Shaping an antibody against Migration and invasion enhancer 1

The surface this antibody comes to cover on Migration and invasion enhancer 1 is mostly loop, bordered by pieces of helix and a short stretch of strand. Loops often leave backbone groups exposed, so a binder can engage both their main chain and their side chains.

Target: MSGEPGPTSEAPPPGEIEPGSGVRIVVEYCEPCGFEATYLELASAVKEQYPGIEIESRLGGTGAFEIEINGQLVFSKLENGGFPYEKDLIEAIRRASNGEPLEKITNSRPPCVIL

Starting antibody Fv: VH: EVQLVESGGGLVQPGGSLRLSCAASGFTFSRYAMNWVRQAPGKGLEWVGEIESKIHGGTTHYAESVKGRFTISRDDSKNSLYLQMNSLKTEDTAVYYCARTALYRTRGSPALRALHPWGQGTTVTVSS VL: DIVMTQTPLSLSVTPGQPASISCKSSQSLVDSAGGNWLNWVLQKPGQSPQRLIYEASNRFSGVPDRFSGSGSGTDFTLKISRVEAEDVGVYYCMQSYGRFTFGQGTKLEIK

The predicted pose of the binder on its target:
């Protein structure tokens, strides 16, 4: 959808997409858990790298911080504990926009570190 | 319509060099990865290499058979893809196609990759 | 690199009869969401290659419904339910999981 068409560009046929135009990110997180600030920080980093990208949030269950790209789950706090690194989400978005296979992000910032 | 037109093929001696061009029209060239694919006489298709869009750093990837001898480049202002071929060998004799990496929506992934469209091809003959 | 192996390499078919082409990959072409990164391409005599099937089983627009693809993982099949004269050419499977590689091709001829 977010193409930069030249004066002679045509819309792609049904089923075909322009690179970058079909990437949509949804972050489902527990609002009562206080995860909104983490979401806003992450969304800001994503939008800086990809201006105009579709990224939005929705209410999640207790402890949730779950990230989907085009409906495919790529990160789960419920599974991994902790939060995703920005660089790993940026790489997942790059793969999606370039038509490469998506893989789950398994690295996470630890929720608690005993020093 | 979406079109790719190759040019620059010809006869060259082993050890020589040749530069192929591919002119693109009908789509936003700068957003797409582009490929070279070749076909030796009477043989199957062989992927030669890819250059990514500038958004992804313009990174190039090559088949092992041409690595170090061939260089893919692009000029987005001219909607053009290039293949510089050096140290040519008789086994490089082929029809060379340019092809665009096209993306398609799927239910299980953001997009699948295919090659569409293809150009008509340009013939390179490496012979003494 | 992902190696693609086609069988048979040549196929001669009486018009109206079915044809079947096998393609095997050296590693799985399935992503974490279950999508198969396998395409089929047809090259008719004297022409550039043209798209036929994506994601193992989906026909591109304009491809007759007598063409069908199936399979998953490492084993894939292209079938033509009733071969017609216009179907002659060389059929390639092509993986798009890690860049691109092609099978050796299957030449389809009419008996």
């Amino acid at each position: 959808m977010s193409g930069e068409p030249g004066p002679t560009s045509e819309a792609p046929p049904p089923g075909e997409i322009e690179p970058g135009s079909g990437v949509r990110i949804v972050v489902e997180y527990c609002e009562p858990c206080g995860f909104e600030a983490t979401y806003l920080e992450l969304a800001s980093a994503v939008k800086e790298q990809y201006p105009g990208i579709e990224i939005e949030s929705r209410l999640g269950g207790t402890g949730a911080f779950e990230i989907e790209i085009n409906g495919q789950l790529v990160f789960s706090k419920l599974e991994n504990g902790g939060f995703p690194y920005e660089k790993d989400l940026i790489e997942a978005i790059r793969r999606a926009s370039n038509g490469e296979p998506l893989e789950k992000i398994t690295n996470s910032r630890p929720p608690c570190v005993i020093l | 319509e979406v079109q790719l037109v190759e040019s620059g093929g010809g006869l060259v001696q082993p050890g020589g060099s040749l530069r192929l061009s591919c002119a693109a029209s009908g789509f936003t060239f700068s957003r797409y990865a582009m490929n070279w694919v070749r076909q030796a006489p009477g043989k199957g298709l062989e992927w030669v290499g890819e250059i990514e869009s500038k958004i992804h750093g313009g990174t190039t990837h090559y088949a092992e058979s041409v690595k170090g001898r061939f260089t893919i480049s692009r000029d987005d202002s001219k909607n053009s893809l290039y293949l510089q071929m050096n140290s040519l060998k008789t086994e490089d004799t082929a029809v060379y196609y340019c092809a665009r990496t096209a993306l398609y929506r799927t239910r299980g992934s953001p997009a699948l990759r295919a090659l569409h469209p293809w150009g008509q091809g340009t013939t390179v003959t490496v012979s003494s | 690199d992902i190696v693609m192996t086609q069988t048979p390499l040549s196929l001669s078919v009486t018009p109206g009869q079915p044809a079947s082409i096998s393609c095997k990959s050296s590693q799985s072409l399935v992503d974490s969401a279950g999508g198969n990164w396998l395409n089929w391409v047809l090259q008719k005599p004297g022409q550039s290659p043209q798209r036929l099937i994506y994601e193992a089983s989906n026909r591109f627009s304009g491809v007759p419904d007598r063409f069908s693809g199936s399979g998953s993982g490492t084993d894939f099949t292209l079938k033509i339910s009733r071969v017609e004269a216009e179907d002659v050419g060389v059929y390639y499977c092509m993986q798009s999981y890690g860049r691109f590689t092609f099978g050796q091709g299957t030449k389809l001829e009419i008996k």

Every structure and every shift in binding described here comes from computation, not experiment. Binder residues are marked HC for the heavy chain or LC for the light chain, and unmarked residues belong to the target. Numbering runs sequentially along each chain and follows no antibody scheme. Each variant is built on the best design so far, the current lead, and compared with it. We begin with a lead that cannot be placed reliably on the target, so its contacts are unknown.

Variant 1 puts tyrosine in place of HC Arg105, in CDR-H3, and asparagine in place of LC Ser32, in CDR-L1. The predicted effect is neutral, and the binding mode remains uncertain.

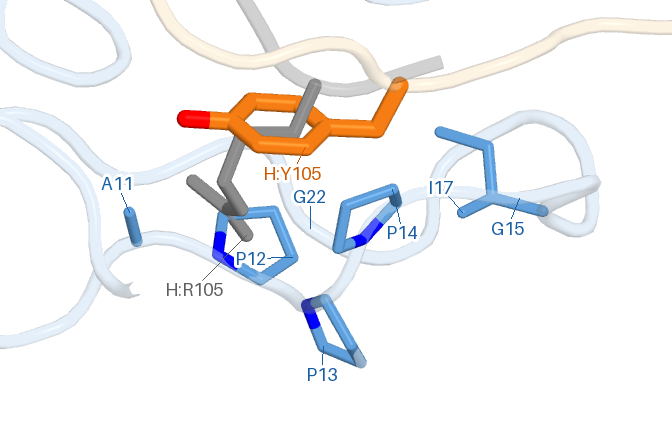
Tyrosine (orange) in place of HC Arg105 (gray), with target residues including Pro14, Gly15 and Ile17 in blue. These views use one predicted model apiece and draw its polar contacts as dashes; the text goes by what most predictions agree on, which may be fewer bonds.

Variant 2 has serine in place of HC Gly26 and lysine in place of HC Arg113, a swap that preserves positive charge. Predicted binding is essentially unchanged, and neither swap is kept.

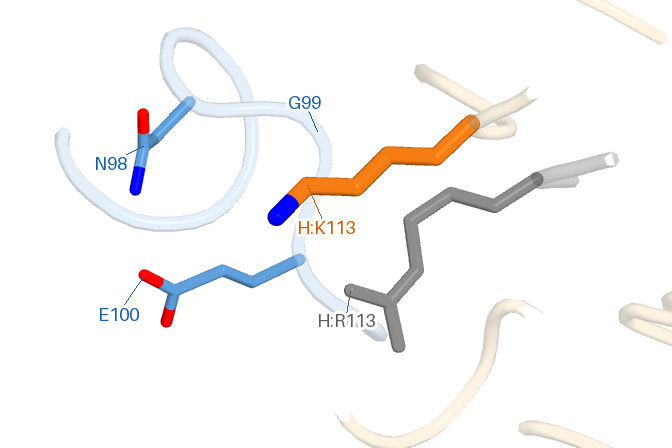
Lysine in place of HC Arg113, with target Asn98, Gly99 and Glu100.

Variant 3 brings arginine in place of HC Thr28, threonine in place of HC Pro110 and tryptophan in place of HC Ala111. Again the predicted effect is neutral. Despite the added bulk, no dependable placement emerges.

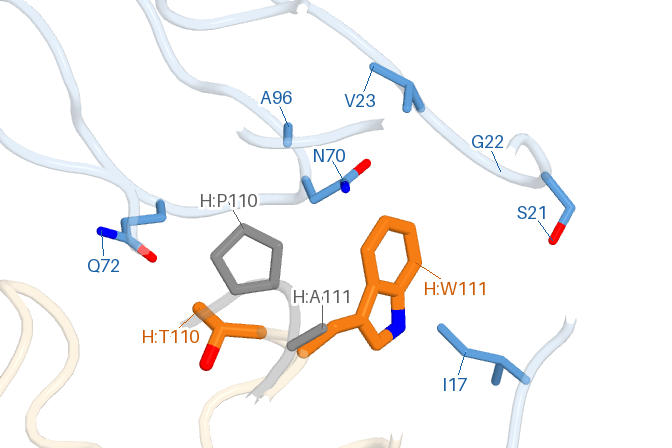
Threonine and tryptophan in place of HC Pro110 and HC Ala111, with target Ile17, Gly22 and Asn70.

In variant 4 we find histidine in place of HC Ala102, phenylalanine in place of HC Tyr104 and isoleucine in place of HC Arg113. The predicted effect is negative. With no trustworthy complex to inspect, we cannot say which swap is responsible.

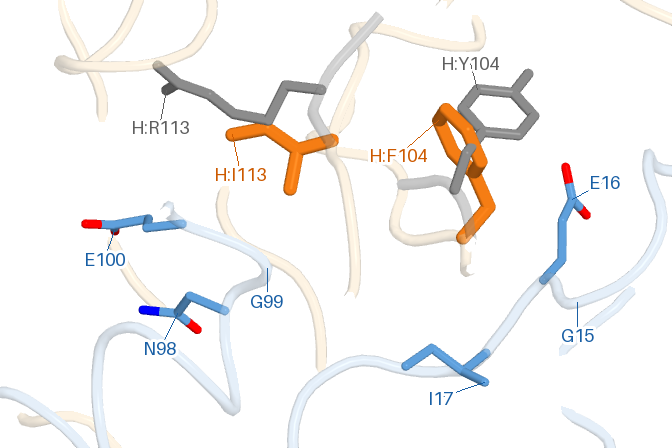
Isoleucine and phenylalanine in place of HC Arg113 and HC Tyr104, with target Glu16, Ile17 and Glu100.

Variant 5 makes one swap, glutamine in place of HC Arg105, removing a charge while staying polar. This makes no real difference to predicted binding, and the starting design remains the current lead.

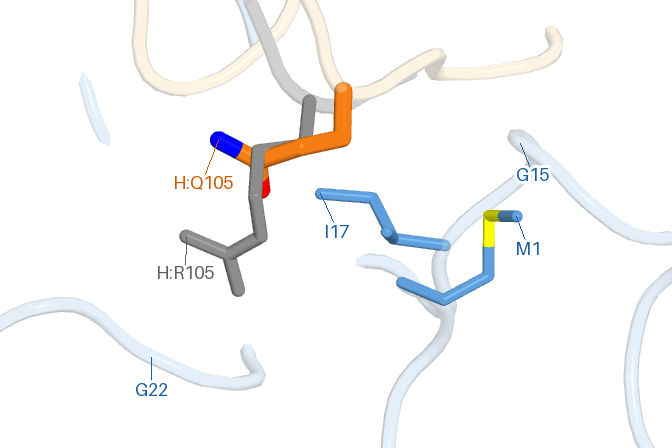
Glutamine in place of HC Arg105, with target Gly15, Ile17 and Gly22.

Variant 6 uses serine in place of HC Tyr32 and tyrosine in place of HC Gly58, taking a ring from CDR-H1 and adding one to CDR-H2. The pair is predicted to be neutral and is dropped.

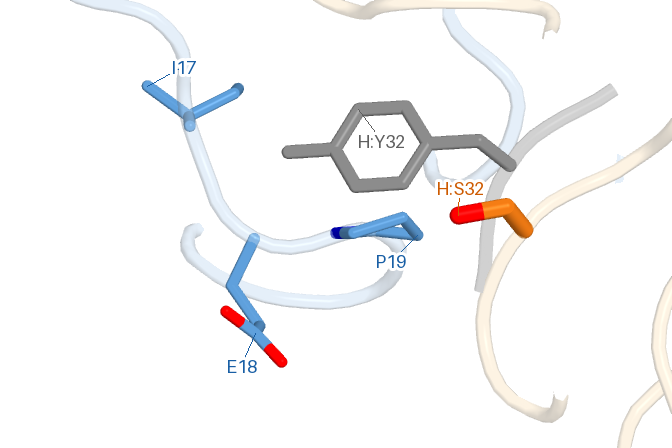
Serine in place of HC Tyr32, with target Ile17, Glu18 and Pro19.

Variant 7 combines leucine in place of HC Phe27 with aspartate in place of HC Arg113, a charge reversal. Here the predicted effect is negative, with no reliable contacts to explain it.

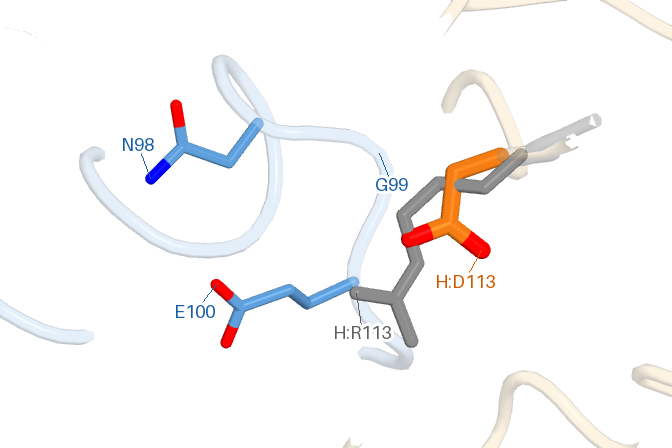
Aspartate in place of HC Arg113, with target Asn98, Gly99 and Glu100.

Variant 8 carries tyrosine in place of HC Arg113, glycine in place of LC Ser32 and glutamine in place of LC Arg99. A negative effect is predicted, so the current lead stands. Notice that every variant removing the positive charge at HC 113 fares worse, while the one with lysine holds level. This suggests that the charge matters, although other swaps accompany it each time.

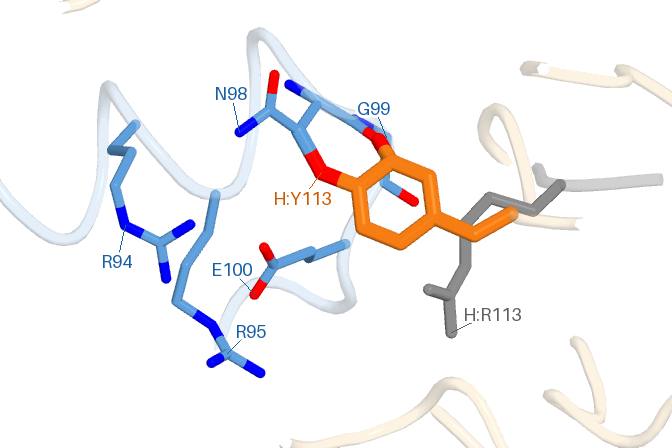
Tyrosine in place of HC Arg113, with target Arg94, Asn98 and Glu100.

Variant 9 puts tyrosine in place of LC Trp37, a CDR-L1 residue whose contacts are likewise unknown. The predicted effect is positive, and this becomes the current lead. The antibody now takes a well-defined position, with LC Tyr37 resting against Glu100 and Pro101. Aromatic rings pair well with proline, and the smaller ring plausibly fits this loop where tryptophan is too bulky.

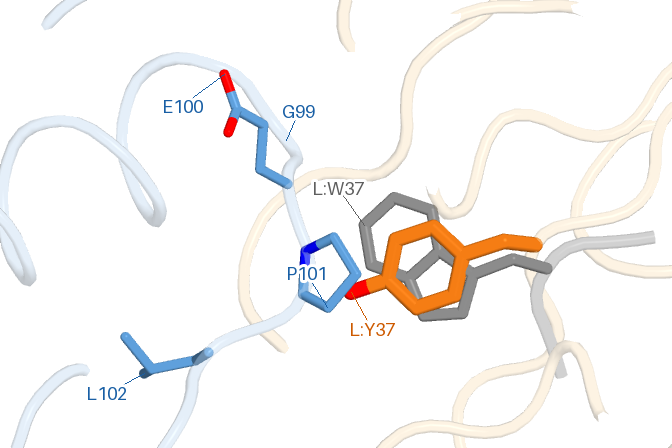
Tyrosine in place of LC Trp37, with target Gly99 through Leu102.

Variant 10 has valine in place of HC Tyr32, histidine in place of HC Pro110 and methionine in place of LC Tyr97. In the current lead, HC Tyr32 lies against Pro19, HC Pro110 grazes Gln72 and LC Tyr97 meets Pro101. The predicted effect is neutral, so the swaps are left behind. Valine and methionine retain the proline contacts, while histidine reaches Ala96 and Leu102 and hydrogen bonds to the Glu100 backbone. However, HC Arg31 stops packing against Glu18, and LC Arg99 loses its salt bridge to Glu100. Gains and losses may cancel.

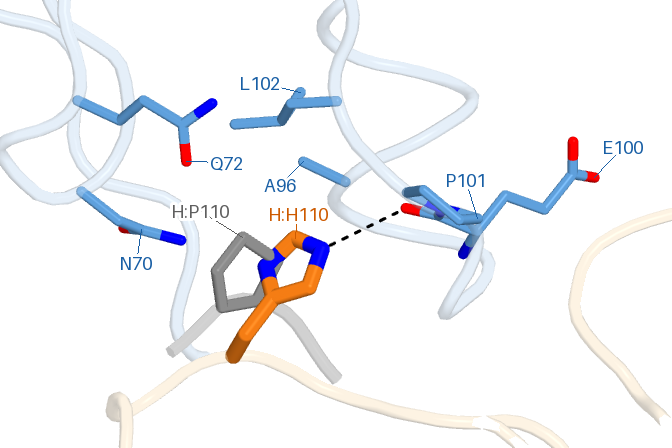
Histidine in place of HC Pro110, with target Ala96, Glu100 and Leu102.

Variant 11 brings threonine in place of HC Leu103, leucine in place of HC Arg105 and leucine in place of LC Tyr37. HC Leu103 sits against Ile17, Pro19 and Asn98, with a main-chain hydrogen bond to Ile17. HC Arg105 bonds backbone to backbone with Gly15 and touches Ile17, and LC Tyr37 covers Glu100 and Pro101. The predicted effect is strongly negative, and the variant is discarded. The antibody can no longer be placed with confidence. Disturbing its hold on two target loops at once is a likely cause, though no single swap can be blamed.

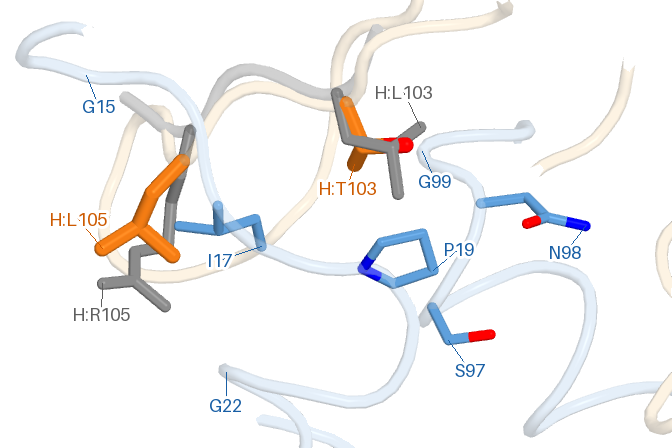
Threonine and leucine in place of HC Leu103 and HC Arg105, with target Gly15, Ile17, Pro19 and Asn98.

Variant 12 introduces asparagine in place of HC Ala33, a CDR-H1 residue with no consistent target contact. Its predicted effect is positive, making it the current lead. The new amide hydrogen bonds to Asn98, and HC His56 now packs against Asn98 too. HC Leu103 gives up its contact there, and HC Ile55 loses a backbone hydrogen bond to Gln49. The gain probably comes from giving Asn98 a polar partner, which alanine's methyl group cannot be.

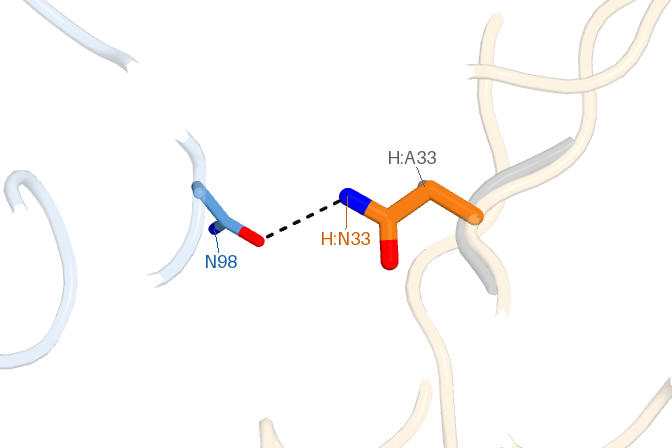
Asparagine in place of HC Ala33, with target Asn98 and the old binder laid onto the new pose.

Variant 13 has methionine in place of HC Arg105 and histidine in place of LC Arg99. The former arginine contacts Gly15 and Ile17, and the latter forms a salt bridge with Glu100 while sitting near the like charge of Arg94. Predicted binding holds level, and the current lead stays. Methionine keeps the Gly15 backbone bond and touches Ile17 and Gly22, whereas histidine makes no lasting contact. Losing an attraction and a repulsion together may leave little net change.

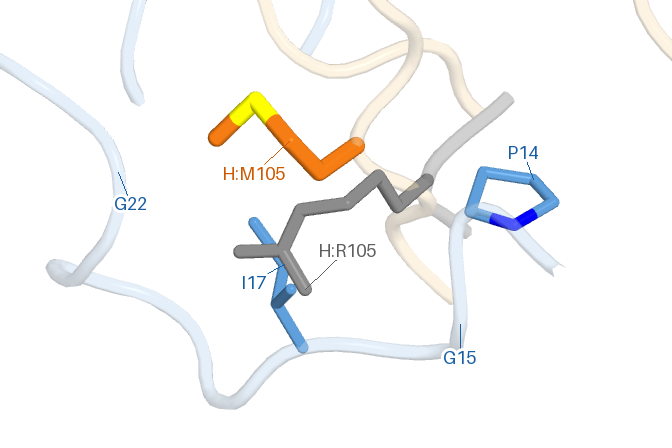
Methionine in place of HC Arg105, with target Gly15, Ile17 and Gly22.

Variant 14 puts serine in place of HC Ala111, which only brushes Ile17, Ala96 and Gly99. The predicted effect is neutral, and serine is not retained. It hydrogen bonds to the Ala96 backbone, and HC Pro110 gains contact with Asn70. A hydroxyl must give up water to make such a bond, which may cancel the benefit.

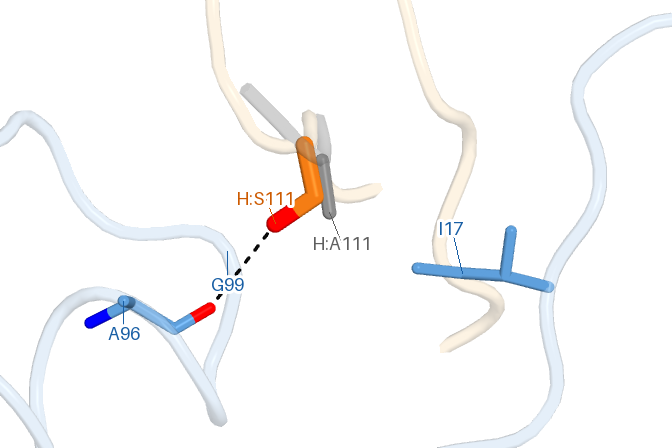
Serine in place of HC Ala111, with target Ile17, Ala96 and Gly99.

Variant 15 combines serine in place of HC Gly108, proline in place of HC Ala111 and leucine in place of LC Ser32. The old glycine has no stable contact, the alanine has only its light touches, and LC Ser32 skims Leu102. Together the swaps have a positive predicted effect, and all pass into the current lead. LC Leu32 lies along Leu102, Glu103 and Lys104 and forms a main-chain hydrogen bond with Leu102. HC Pro111 presses against Ile17 and Gly22, HC Ser108 just reaches Asn70 and Gln72, and HC Tyr104 picks up Gly15. Better nonpolar packing at loosely filled sites is a reasonable explanation, but the credit belongs to the set.

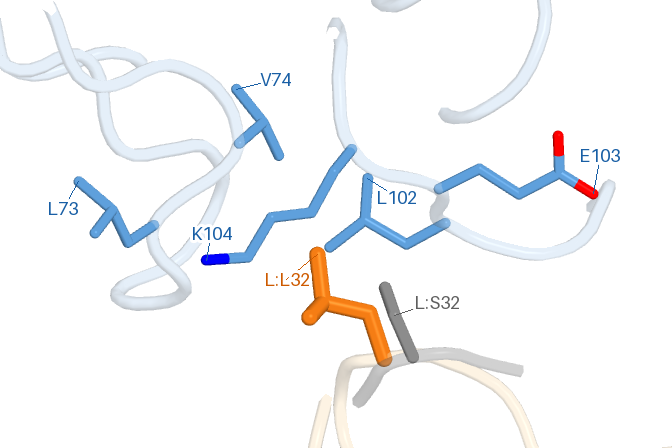
Leucine in place of LC Ser32, with target Val74, Leu102, Glu103 and Lys104.

Variant 16 uses aspartate in place of HC Gly57, which has no regular target partner, and glutamine in place of HC Arg105, which now touches Pro12 and Ile17 and bonds to the Gly15 backbone. The predicted effect is positive, and both swaps are kept. Glutamine retains only the backbone bond, and aspartate finds no steady partner. Nearby in CDR-H2, though, HC Ile55 packs against Tyr50, while HC His56 hydrogen bonds to Tyr50 and meets Arg94. The benefit may therefore be indirect. Since the same glutamine is neutral in variant 5, either the aspartate or the changed background could account for the difference.

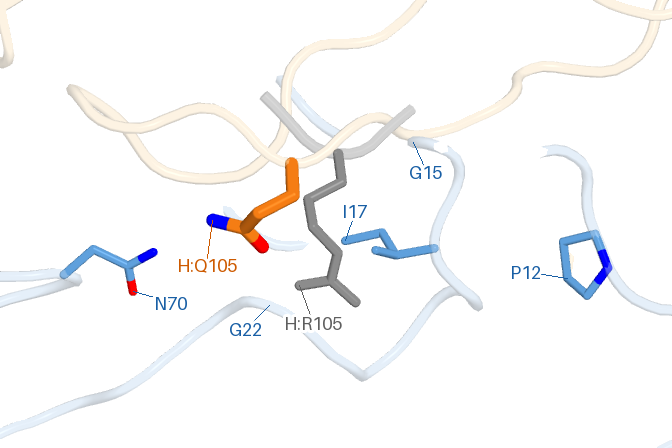
Glutamine in place of HC Arg105, with target Pro12, Gly15 and Ile17.

Variant 17 has serine in place of HC Thr106 and glycine in place of HC Arg107. Neither old residue holds a persistent contact. The effect is predicted to be positive, giving a new current lead. The replacements also lack steady contacts, but HC Gln105 now packs against Gly22 and hydrogen bonds to its backbone, and HC Ser108 gains a backbone hydrogen bond with Arg24. HC Pro110 loses Ala96. Smaller residues may let CDR-H3 bend so that their neighbours sit better.

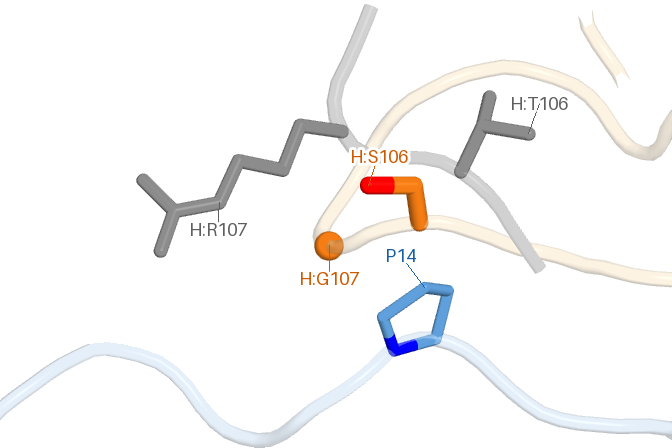
Serine and glycine in place of HC Thr106 and HC Arg107, with target Pro14 and the old binder laid onto the new pose.

Variant 17 is the best design overall, with a confidently modelled interface and far better predicted binding than the start. It accumulates the swaps of variants 9, 12, 15, 16 and 17.

Final antibody Fv: VH: EVQLVESGGGLVQPGGSLRLSCAASGFTFSRYNMNWVRQAPGKGLEWVGEIESKIHDGTTHYAESVKGRFTISRDDSKNSLYLQMNSLKTEDTAVYYCARTALYQSGSSPPLRALHPWGQGTTVTVSS VL: DIVMTQTPLSLSVTPGQPASISCKSSQSLVDLAGGNYLNWVLQKPGQSPQRLIYEASNRFSGVPDRFSGSGSGTDFTLKISRVEAEDVGVYYCMQSYGRFTFGQGTKLEIK

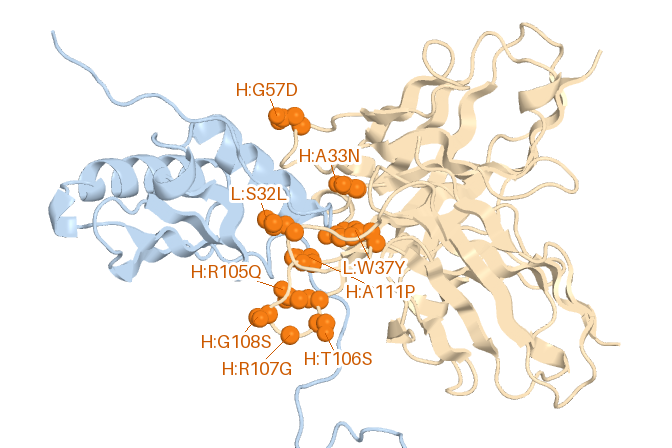
The whole final complex, with the target pale blue, the binder pale orange and side chains that differ from the start as orange spheres.

What, then, does this target want? Along Gly15 to Arg24, the predictions favor a CDR-H3 that pairs with the target's backbone through HC Leu103 and HC Gln105, and that covers Ile17 with nonpolar HC Leu103 and HC Pro111. Small residues at HC 106 and HC 107 appear to help it settle. In the final model, HC Arg31 and HC Arg100 add salt bridges to Glu18 and Glu16, though neither is tested by a swap.

Along Arg94 to Lys104, the clearest preferences come from single swaps: asparagine at HC 33 to hydrogen bond with Asn98, and tyrosine at LC 37 to cover Pro101 and bond to the Glu100 backbone. With less certainty, the predictions favor leucine at LC 32, against Val74 and Leu102, and a positive charge at HC 113, where arginine ends up in a salt bridge with Glu100.

The predictions argue against removing that charge, and against replacing HC Leu103, HC Arg105 and LC Tyr37 together with smaller side chains. They also give little reward for adding polar groups at HC 110 or HC 111, even when those groups find a hydrogen bond.